The target is a toxin of the RelE/ParE family, from a type II toxin-antitoxin system. The site considered here spans two helices and a neighbouring strand, where hydrophobic side chains lie among charged ones, many of them lysines.

Target sequence: MFDIKYSRQAVKYLKSLDKTLVLRILHKIEKLKEEPIQHDSKTVEGYDEKLFRVRVGDYRILYEVDYKNNLIGIVKIEKRGRAY

The binder is a nanobody (VHH), with this starting sequence: EVQLVESGGGLVQPGGSLTLSCAASGSYTSDNITAWYRQAPGKKRELVAGITNGDSTGYMDSVKGRFTISRDNAKNSVYLQMNSLRAEDTAVYYCAALAPLHPEYMYLYWGQGTLVTVSS

Predicted complex (target, then binder):
Amino acid sequence: MFDIKYSRQAVKYLKSLDKTLVLRILHKIEKLKEEPIQHDSKTVEGYDEKLFRVRVGDYRILYEVDYKNNLIGIVKIEKRGRAY
Amino acid sequence: EVQLVESGGGLVQPGGSLTLSCAASGSYTSDNITAWYRQAPGKKRELVAGITNGDSTGYMDSVKGRFTISRDNAKNSVYLQMNSLRAEDTAVYYCAALAPLHPEYMYLYWGQGTLVTVSS
């Protein structure tokens, strides 16, 4: 089972969101402890390290997996793309 | 570093009520997102309710209207009032708090859990 660490950005962003949404995001993140690669996990392009993402509603959670230390790092939480 | 100790679990009949307590110590403050989780036998752990900075609360649909989370900042304690209990609420209930371990990141700290059994 993996441990989870959160970036300071991720925590600050969570504190700014609707509380029901925060709980849904935390629930999704907890599932990563048992299975770091979910059915909806995808790699994210444009980063030097390999990042994955999962989604909750209009939000995506960017994370990395350290299999050597059994550690998941929540790098960023952000709202999915905007329409222009 | 944060330490969390749950209490208040027990055996209760359907329709009954229980109040769970989570006593926090160490570097715990009202700025820490704190939540109750539960794990039923043979099931994965699931989030139940949470309380954030400024004491705003949120609930998962399965417990909304029946459970109330609250915090007493003077006692560094978080409570879960559980009403209208059902058999499916039977689980070990865990308190968890999101708090810093290092300057760069935060961890979710866990208590040991307290067992709630709802049975006729």
């Amino acid at each position: 089972m993996f441990d989870i660490k959160y970036s300071r950005q991720a925590v600050k962003y969570l504190k700014s969101l609707d509380k029901t949404l925060v709980l849904r995001i935390l629930h999704k993140i907890e599932k990563l402890k048992e299975e770091p690669i979910q059915h909806d996990s995808k790699t994210v392009e444009g980063y030097d390290e390999k990042l994955f993402r999962v989604r909750v509603g209009d939000y995506r959670i960017l994370y990395e997996v350290d299999y050597k230390n059994n550690l998941i790092g929540i790098v960023k939480i952000e709202k999915r793309g905007r329409a222009y | 570093e944060v330490q969390l100790v749950e209490s208040g679990g027990g055996l209760v009949q359907p329709g009954g009520s229980l109040t769970l307590s989570c006593a926090a110590s160490g570097s715990y403050t009202s700025d820490n997102i704190t939540a109750w989780y539960r794990q039923a036998p043979g099931k994965k752990r699931e989030l139940v309710a949470g309380i954030t900075n400024g004491d705003s609360t949120g609930y998962m649909d399965s417990v909304k209207g029946r459970f109330t989370i609250s915090r007493d900042n003077a006692k560094n304690s978080v409570y879960l009032q559980m009403n209208s209990l059902r058999a499916e609420d039977t689980a070990v209930y865990y308190c968890a708090a999101l708090a810093p371990l290092h300057p760069e990141y935060m961890y979710l700290y866990w208590g040991q859990g307290t067992l709630v059994t709802v049975s006729s």

Both chains are numbered sequentially, without an antibody scheme. Each trial mutates the template, meaning the best binder design so far. However reasonable they look, all structures and binding effects here are computed, not measured.

## Trial 1: S56V

S56, in the binder's CDR2 loop, rests against target K19. Changing it to valine is predicted to be harmless but no help, so the template stays. Valine keeps the contact, while binder T52 loses its hydrogen bond to the same lysine.

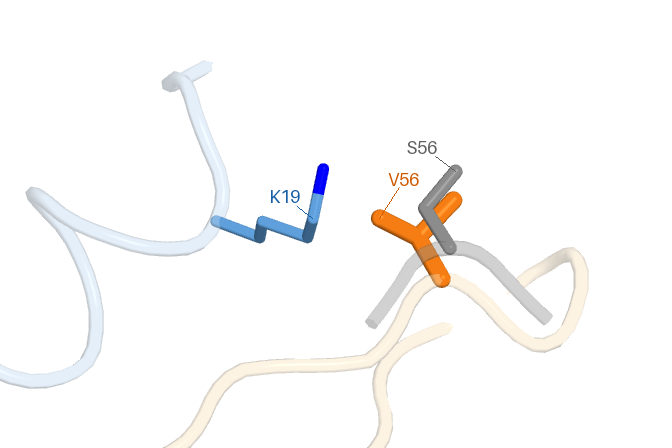
S56V beside target K19, with the old side chain gray, the new one orange and target residues blue. The close-ups each come from a single predicted structure, whose polar contacts are dashed; the description keeps to bonds found in a majority of the models.

## Trial 2: M106F

In CDR3, M106 touches target V11 and forms a backbone-to-backbone hydrogen bond with target Y6. Phenylalanine is predicted to stabilize the complex and enters the template. It preserves both interactions and also packs against target R8, probably because a broad ring covers more of this surface than a flexible methionine.

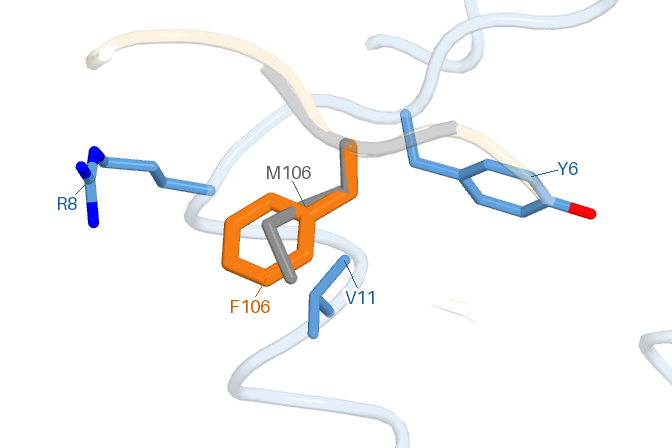
M106F with target Y6, R8 and V11.

## Trial 3: D31Q

D31 in CDR1 holds target K15 through a backbone hydrogen bond and a salt bridge. The predicted effect of glutamine is neutral, and D31 is retained. The hydrogen bond survives without the salt bridge, suggesting that the charge pair contributes little.

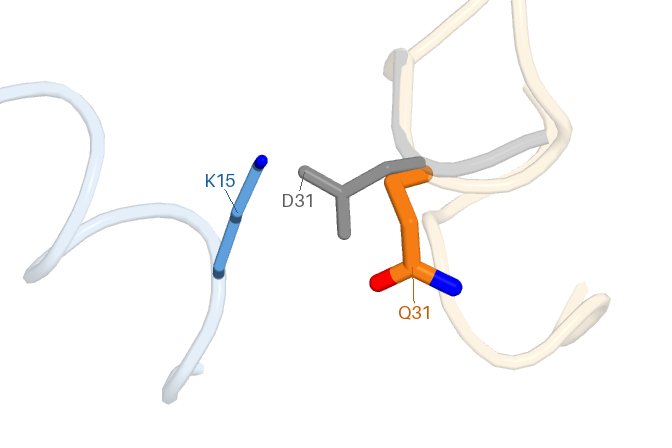
D31Q next to target K15.

## Trial 4: D31N/G50K/S56T/L98E

D31 pairs with target K15, G50 grazes target L23, S56 meets target K19, and L98 in CDR3 lies on target Y6 and V11. The modelled interface deteriorates sharply, and the set is dropped. No reliable binding pose emerges. Placing a carboxylate against nonpolar surface at 98 is one plausible cause, but the four effects cannot be separated.

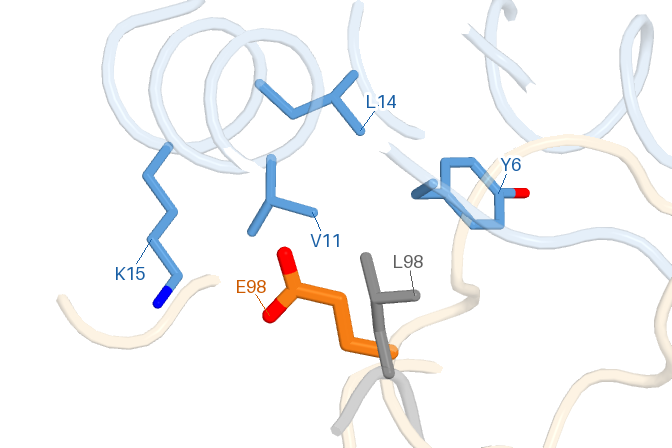
L98E, overlaid on the template's pose, with target Y6, V11, L14 and K15.

## Trial 5: S56G/G58R/P103V/Y105F

In CDR2, S56 contacts target K19 and G58 skims target K19 and L23. In CDR3, the P103 backbone hydrogen-bonds to target R8, and Y105 leans on target K5. This variant is expected to be a much weaker binder and is set aside. Its placement is uncertain, though an arginine replacing glycine near a target lysine could bring both crowding and repulsion.

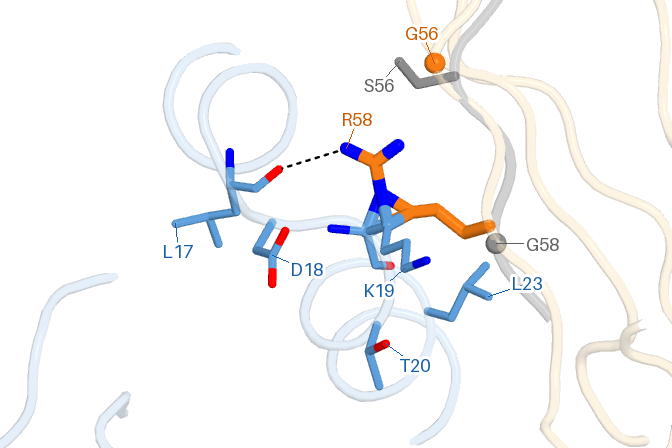
G58R and S56G near target D18, K19, T20 and L23.

## Trial 6: N53R/L98F

N53 in CDR2 sits against target K15, while L98 covers target Y6 and V11. The pair is predicted to destabilize the complex greatly, leaving the template as it is. There is no dependable pose to inspect. Arginine may repel the lysine, or the rigid ring may not fit where leucine does.

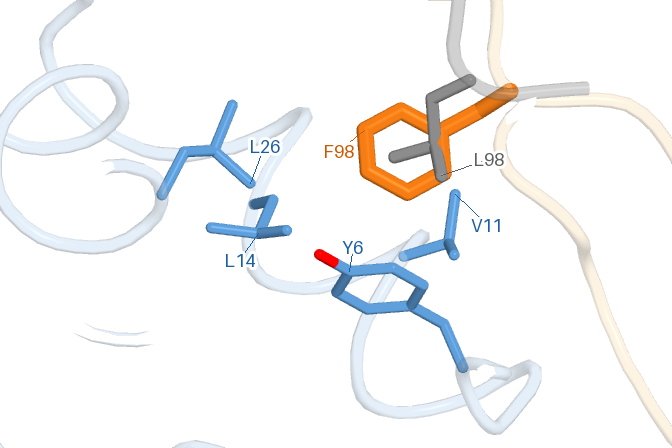
L98F among target Y6, V11, L14 and L26.

## Trial 7: T52I

T52 in CDR2 packs against target K19. With isoleucine the modelled interface improves, and T52I is carried forward. The new side chain reaches target V22 as well as K19. Elsewhere, binder D31 loses its salt bridge, and binder N53 and S56 lose their packing. The added hydrophobic contact apparently outweighs those losses.

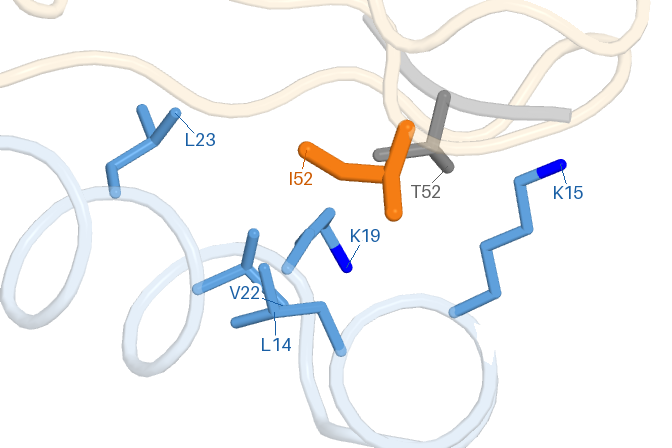
T52I with target K15, K19, V22 and L23.

## Trial 8: I33R/L98F/Y105I/Y107K

I33 in CDR1 touches target K15, L98 target Y6 and V11, and Y105 target K5. Y107 lies against target D3 and I4 and hydrogen-bonds to the aspartate. The predicted effect is strongly negative, so nothing is kept. The variant cannot be placed with confidence. It shares L98F with trial 6, but a positive charge near target K15 and the loss of two tyrosines are also suspects.

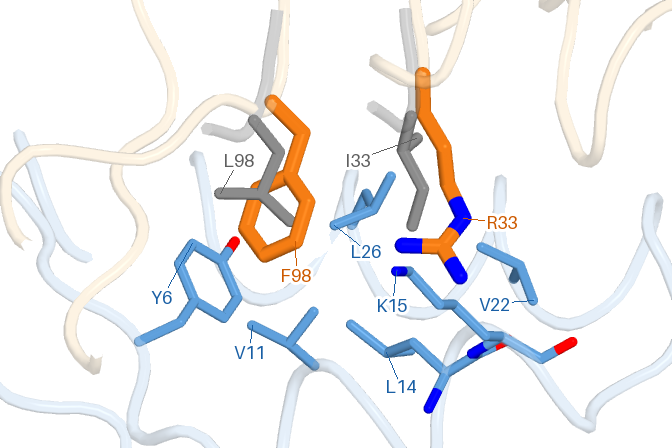
I33R and L98F with target Y6, V11, L14 and K15.

## Trial 9: I33T/P103W/Y105R/F106L

I33 meets target K15, P103 bonds to target R8, Y105 meets target K5, and F106 engages target Y6, R8 and V11. Together these mutations are predicted to be very harmful and are discarded. With no trustworthy pose, one can only infer that changing so much of CDR3 may disturb its fit along the target strand.

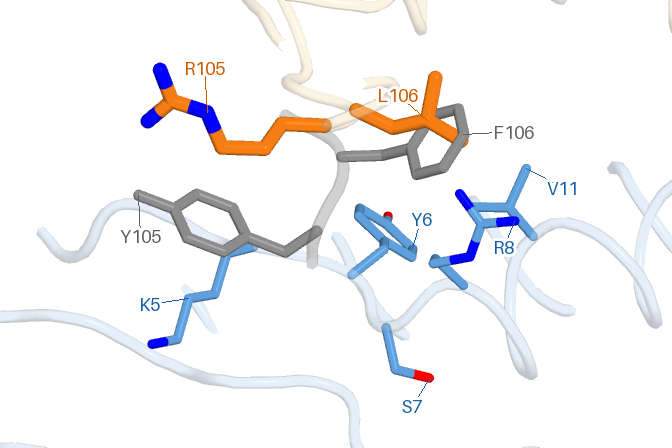
F106L and Y105R, overlaid on the template's pose, with target K5, Y6, R8 and V11.

## Trial 10: I33F

Here I33, which rests on target K15, changes alone. Phenylalanine is predicted to destabilize the complex severely, so isoleucine stays. The ring contacts target V22, L23 and L26 instead, and binder I52 shifts from target V22 to K15. It seems to compete with I52 for the same patch, a reminder that new hydrophobic contacts can come at the expense of an existing fit.

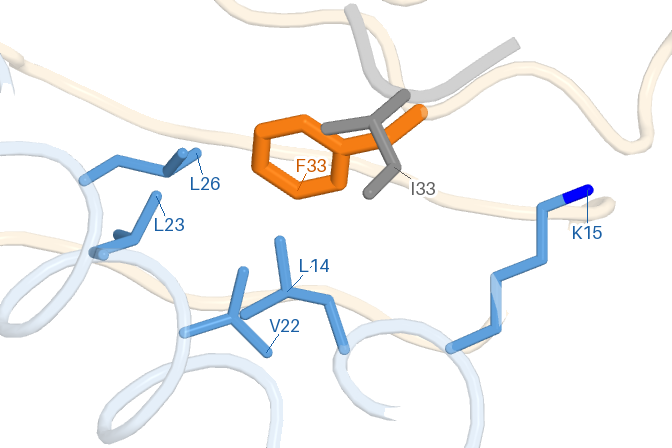
I33F with target K15, V22, L23 and L26.

## Trial 11: N53V/L108M

In the current template, N53 hydrogen-bonds to the backbone of target K15, and L108 in CDR3 just brushes target I4. The double mutant is expected to be a stronger binder and becomes the template. V53 packs against target K15, M108 lightly contacts target I4, Y6 and L26, and binder K44 loses its salt bridge to target E34. Better nonpolar fit may explain the gain, though neither mutation is tested alone.

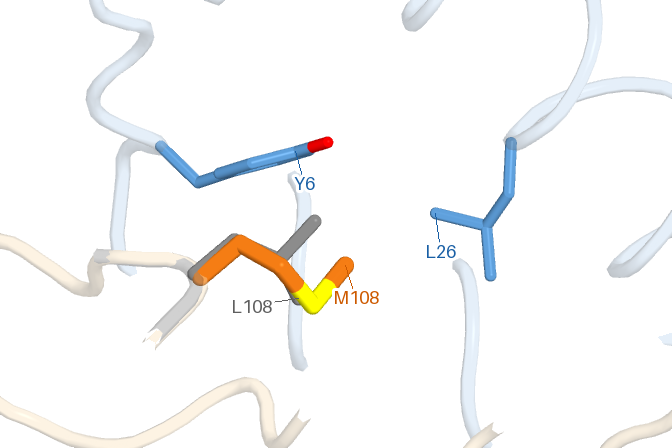
L108M near target Y6 and L26.

## Trial 12: H102N/E104R/F106Y/Y107V

All four positions lie in CDR3. H102 has no persistent target contact, E104 skims target Y6, S7 and R8, F106 engages target Y6, R8 and V11, and Y107 now only grazes target I4 and K5. The set is predicted to be helpful and is adopted whole. V107 packs against target K5, Y106 retains the phenylalanine's interactions, and N102 and R104 remain peripheral. Valine's preference for extended backbones might suit this stretch, but credit belongs to the group.

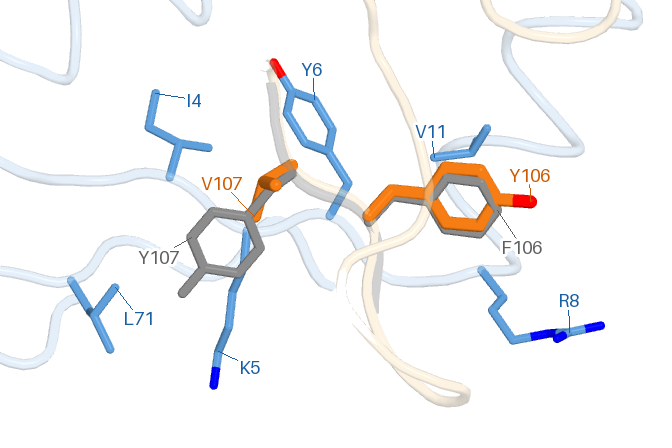
F106Y and Y107V with target K5, Y6, R8 and V11.

## Trial 13: G50E/G58L/L98M/P103Q

Both glycines lie at the edge of target L23, with G58 also near target K19. L98 covers target Y6 and V11, and P103 bonds to target R8. The modelled interface deteriorates badly, and the template is unchanged. No pose is well defined. Perhaps the glycine positions lack room for larger side chains, although the CDR3 mutations may contribute.

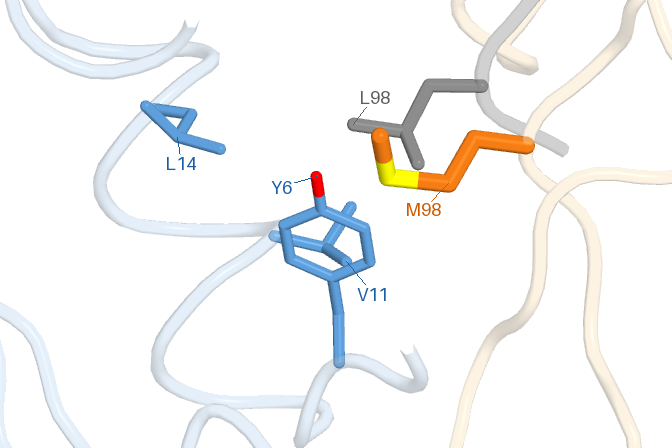
L98M with target Y6, V11 and L14.

## Trial 14: Y59F

Y59 in CDR2 makes only glancing contact with target L23. Removing its hydroxyl is predicted neither to stabilize nor to destabilize the complex, and tyrosine stays. Phenylalanine makes the same faint contact, so the hydroxyl seems unimportant to the interface.

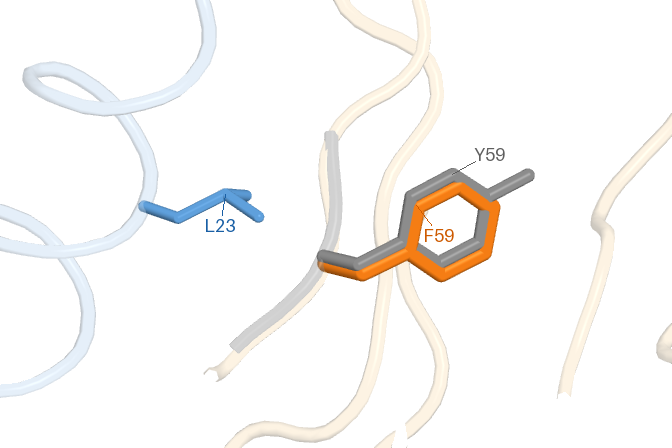
Y59F beside target L23.

## Trial 15: I33E/I52Q/S56Y/Y106L

I33 touches target K15, I52 packs against target K19 and V22, S56 brushes target K19, and Y106 engages target Y6, R8 and V11. The result is expected to be a far weaker binder and is not kept. It has no convincing pose. Making both isoleucines polar and removing the ring at 106 probably sacrifices packing, whatever attraction glutamate might have for the nearby lysine.

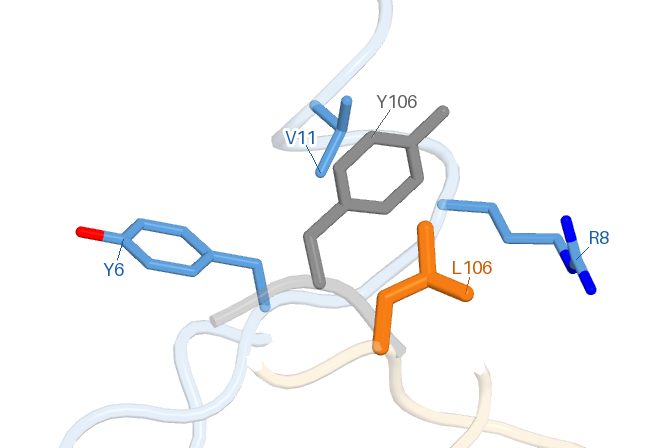
Y106L with target Y6, R8 and V11.

## Trial 16: V53Q/P103L

V53 lies against target K15, and P103 hydrogen-bonds through its backbone to target R8. The predicted effect is negligible, so the template stands. Q53 makes only light contact with the lysine, while L103 preserves the hydrogen bond. A bond made by the backbone need not depend on proline, which may explain the tolerance.

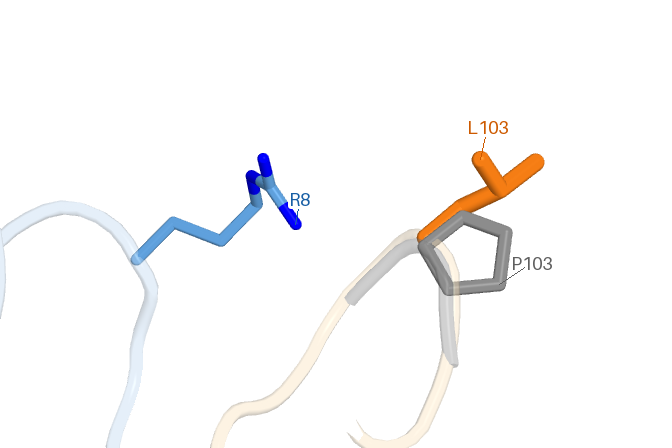
P103L next to target R8.

## Trial 17: T29S/D31N/T57P/V107A

T29 in CDR1 has no lasting target contact, D31 bonds through its backbone to target K15, T57 in CDR2 skims target K19, and V107 rests on target K5. The modelled interface holds about level, and none of the four is adopted. N31 keeps the hydrogen bond, S29 and P57 stay marginal, and A107 trades its packing for faint contact with target I4 and Y6. Multiple mutations can apparently be absorbed when the main hydrophobic contacts are spared.

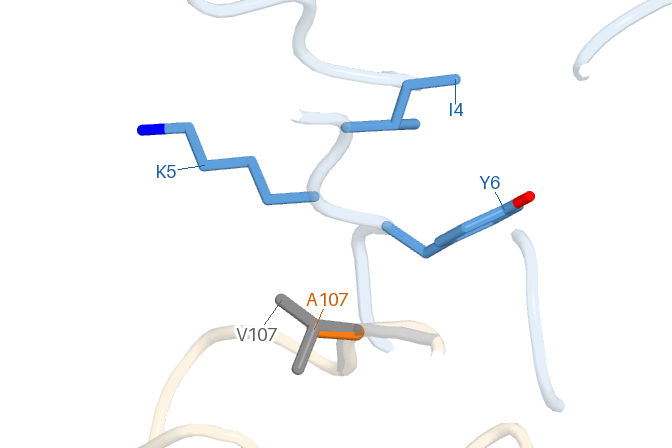
V107A with target I4, K5 and Y6.

## Trial 18: T57S

T57 only just reaches target K19. Serine is expected to give an equally strong binder, and threonine remains. The contact is still slight, suggesting that the methyl group does little here.

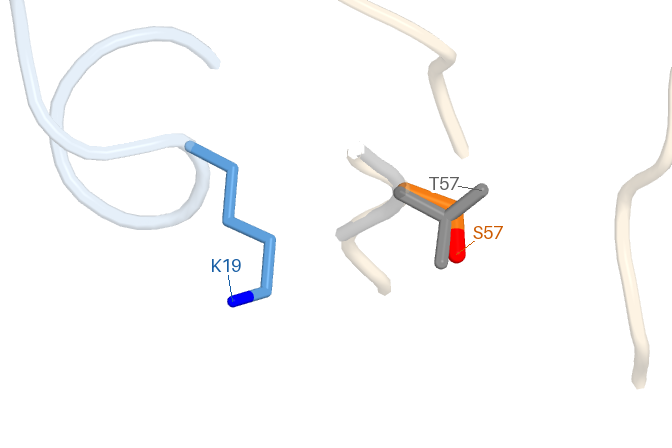
T57S beside target K19.

## Trial 19: R104E

R104 lies at the fringe of target Y6, S7 and R8. Restoring the original glutamate is predicted to be harmless, without benefit, so arginine stays. The same light contacts persist. Charge here seems to matter little despite the nearby target arginine, and the gain in trial 12 probably comes from its other mutations.

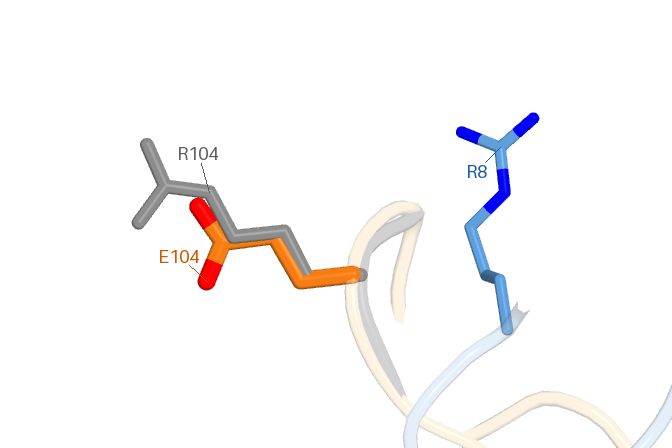
R104E near target R8.

## The final design and what the target favors

The best design is the template from trial 12, expected to be a much stronger binder than the start. Relative to that sequence, it carries T52I/N53V/H102N/E104R/M106Y/Y107V/L108M.

Final sequence: EVQLVESGGGLVQPGGSLTLSCAASGSYTSDNITAWYRQAPGKKRELVAGIIVGDSTGYMDSVKGRFTISRDNAKNSVYLQMNSLRAEDTAVYYCAALAPLNPRYYVMYWGQGTLVTVSS

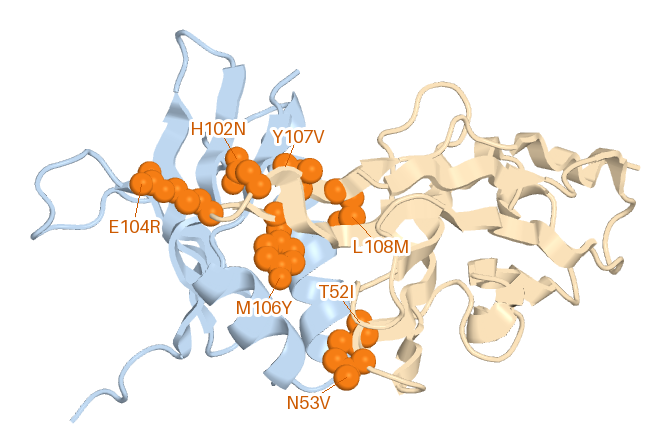
The final complex, with the target pale blue, the binder pale orange and side chains that differ from the start as orange spheres.

The predictions favor an aromatic residue at binder position 106, covering target R8 and V11 while its backbone pairs with target Y6, and a branched hydrophobic residue at 52, reaching target K19 and V22. Single mutations support both choices. They also favor keeping binder I33 against target K15 and, on evidence from combined mutations only, L98 against target Y6 and V11 and Y105 against target K5.

Binder positions 31 and 103 supply backbone hydrogen bonds and accept some other side chains, while 57, 59 and 104 tolerate the changes tried. Valines at 53 and 107 pack against target lysines, though neither appears essential. Untested framework residues complete the modelled interface: Y37, R45 and W110 meet target E30, K44 meets target E34, L47 target L23, and M60 target H27.

The clearest thing to avoid is a bulky ring at binder position 33. Less certainly, the predictions disfavor combinations that enlarge G50 or G58, replace L98, remove the ring at 106, or put charged or polar groups in place of the central hydrophobic side chains.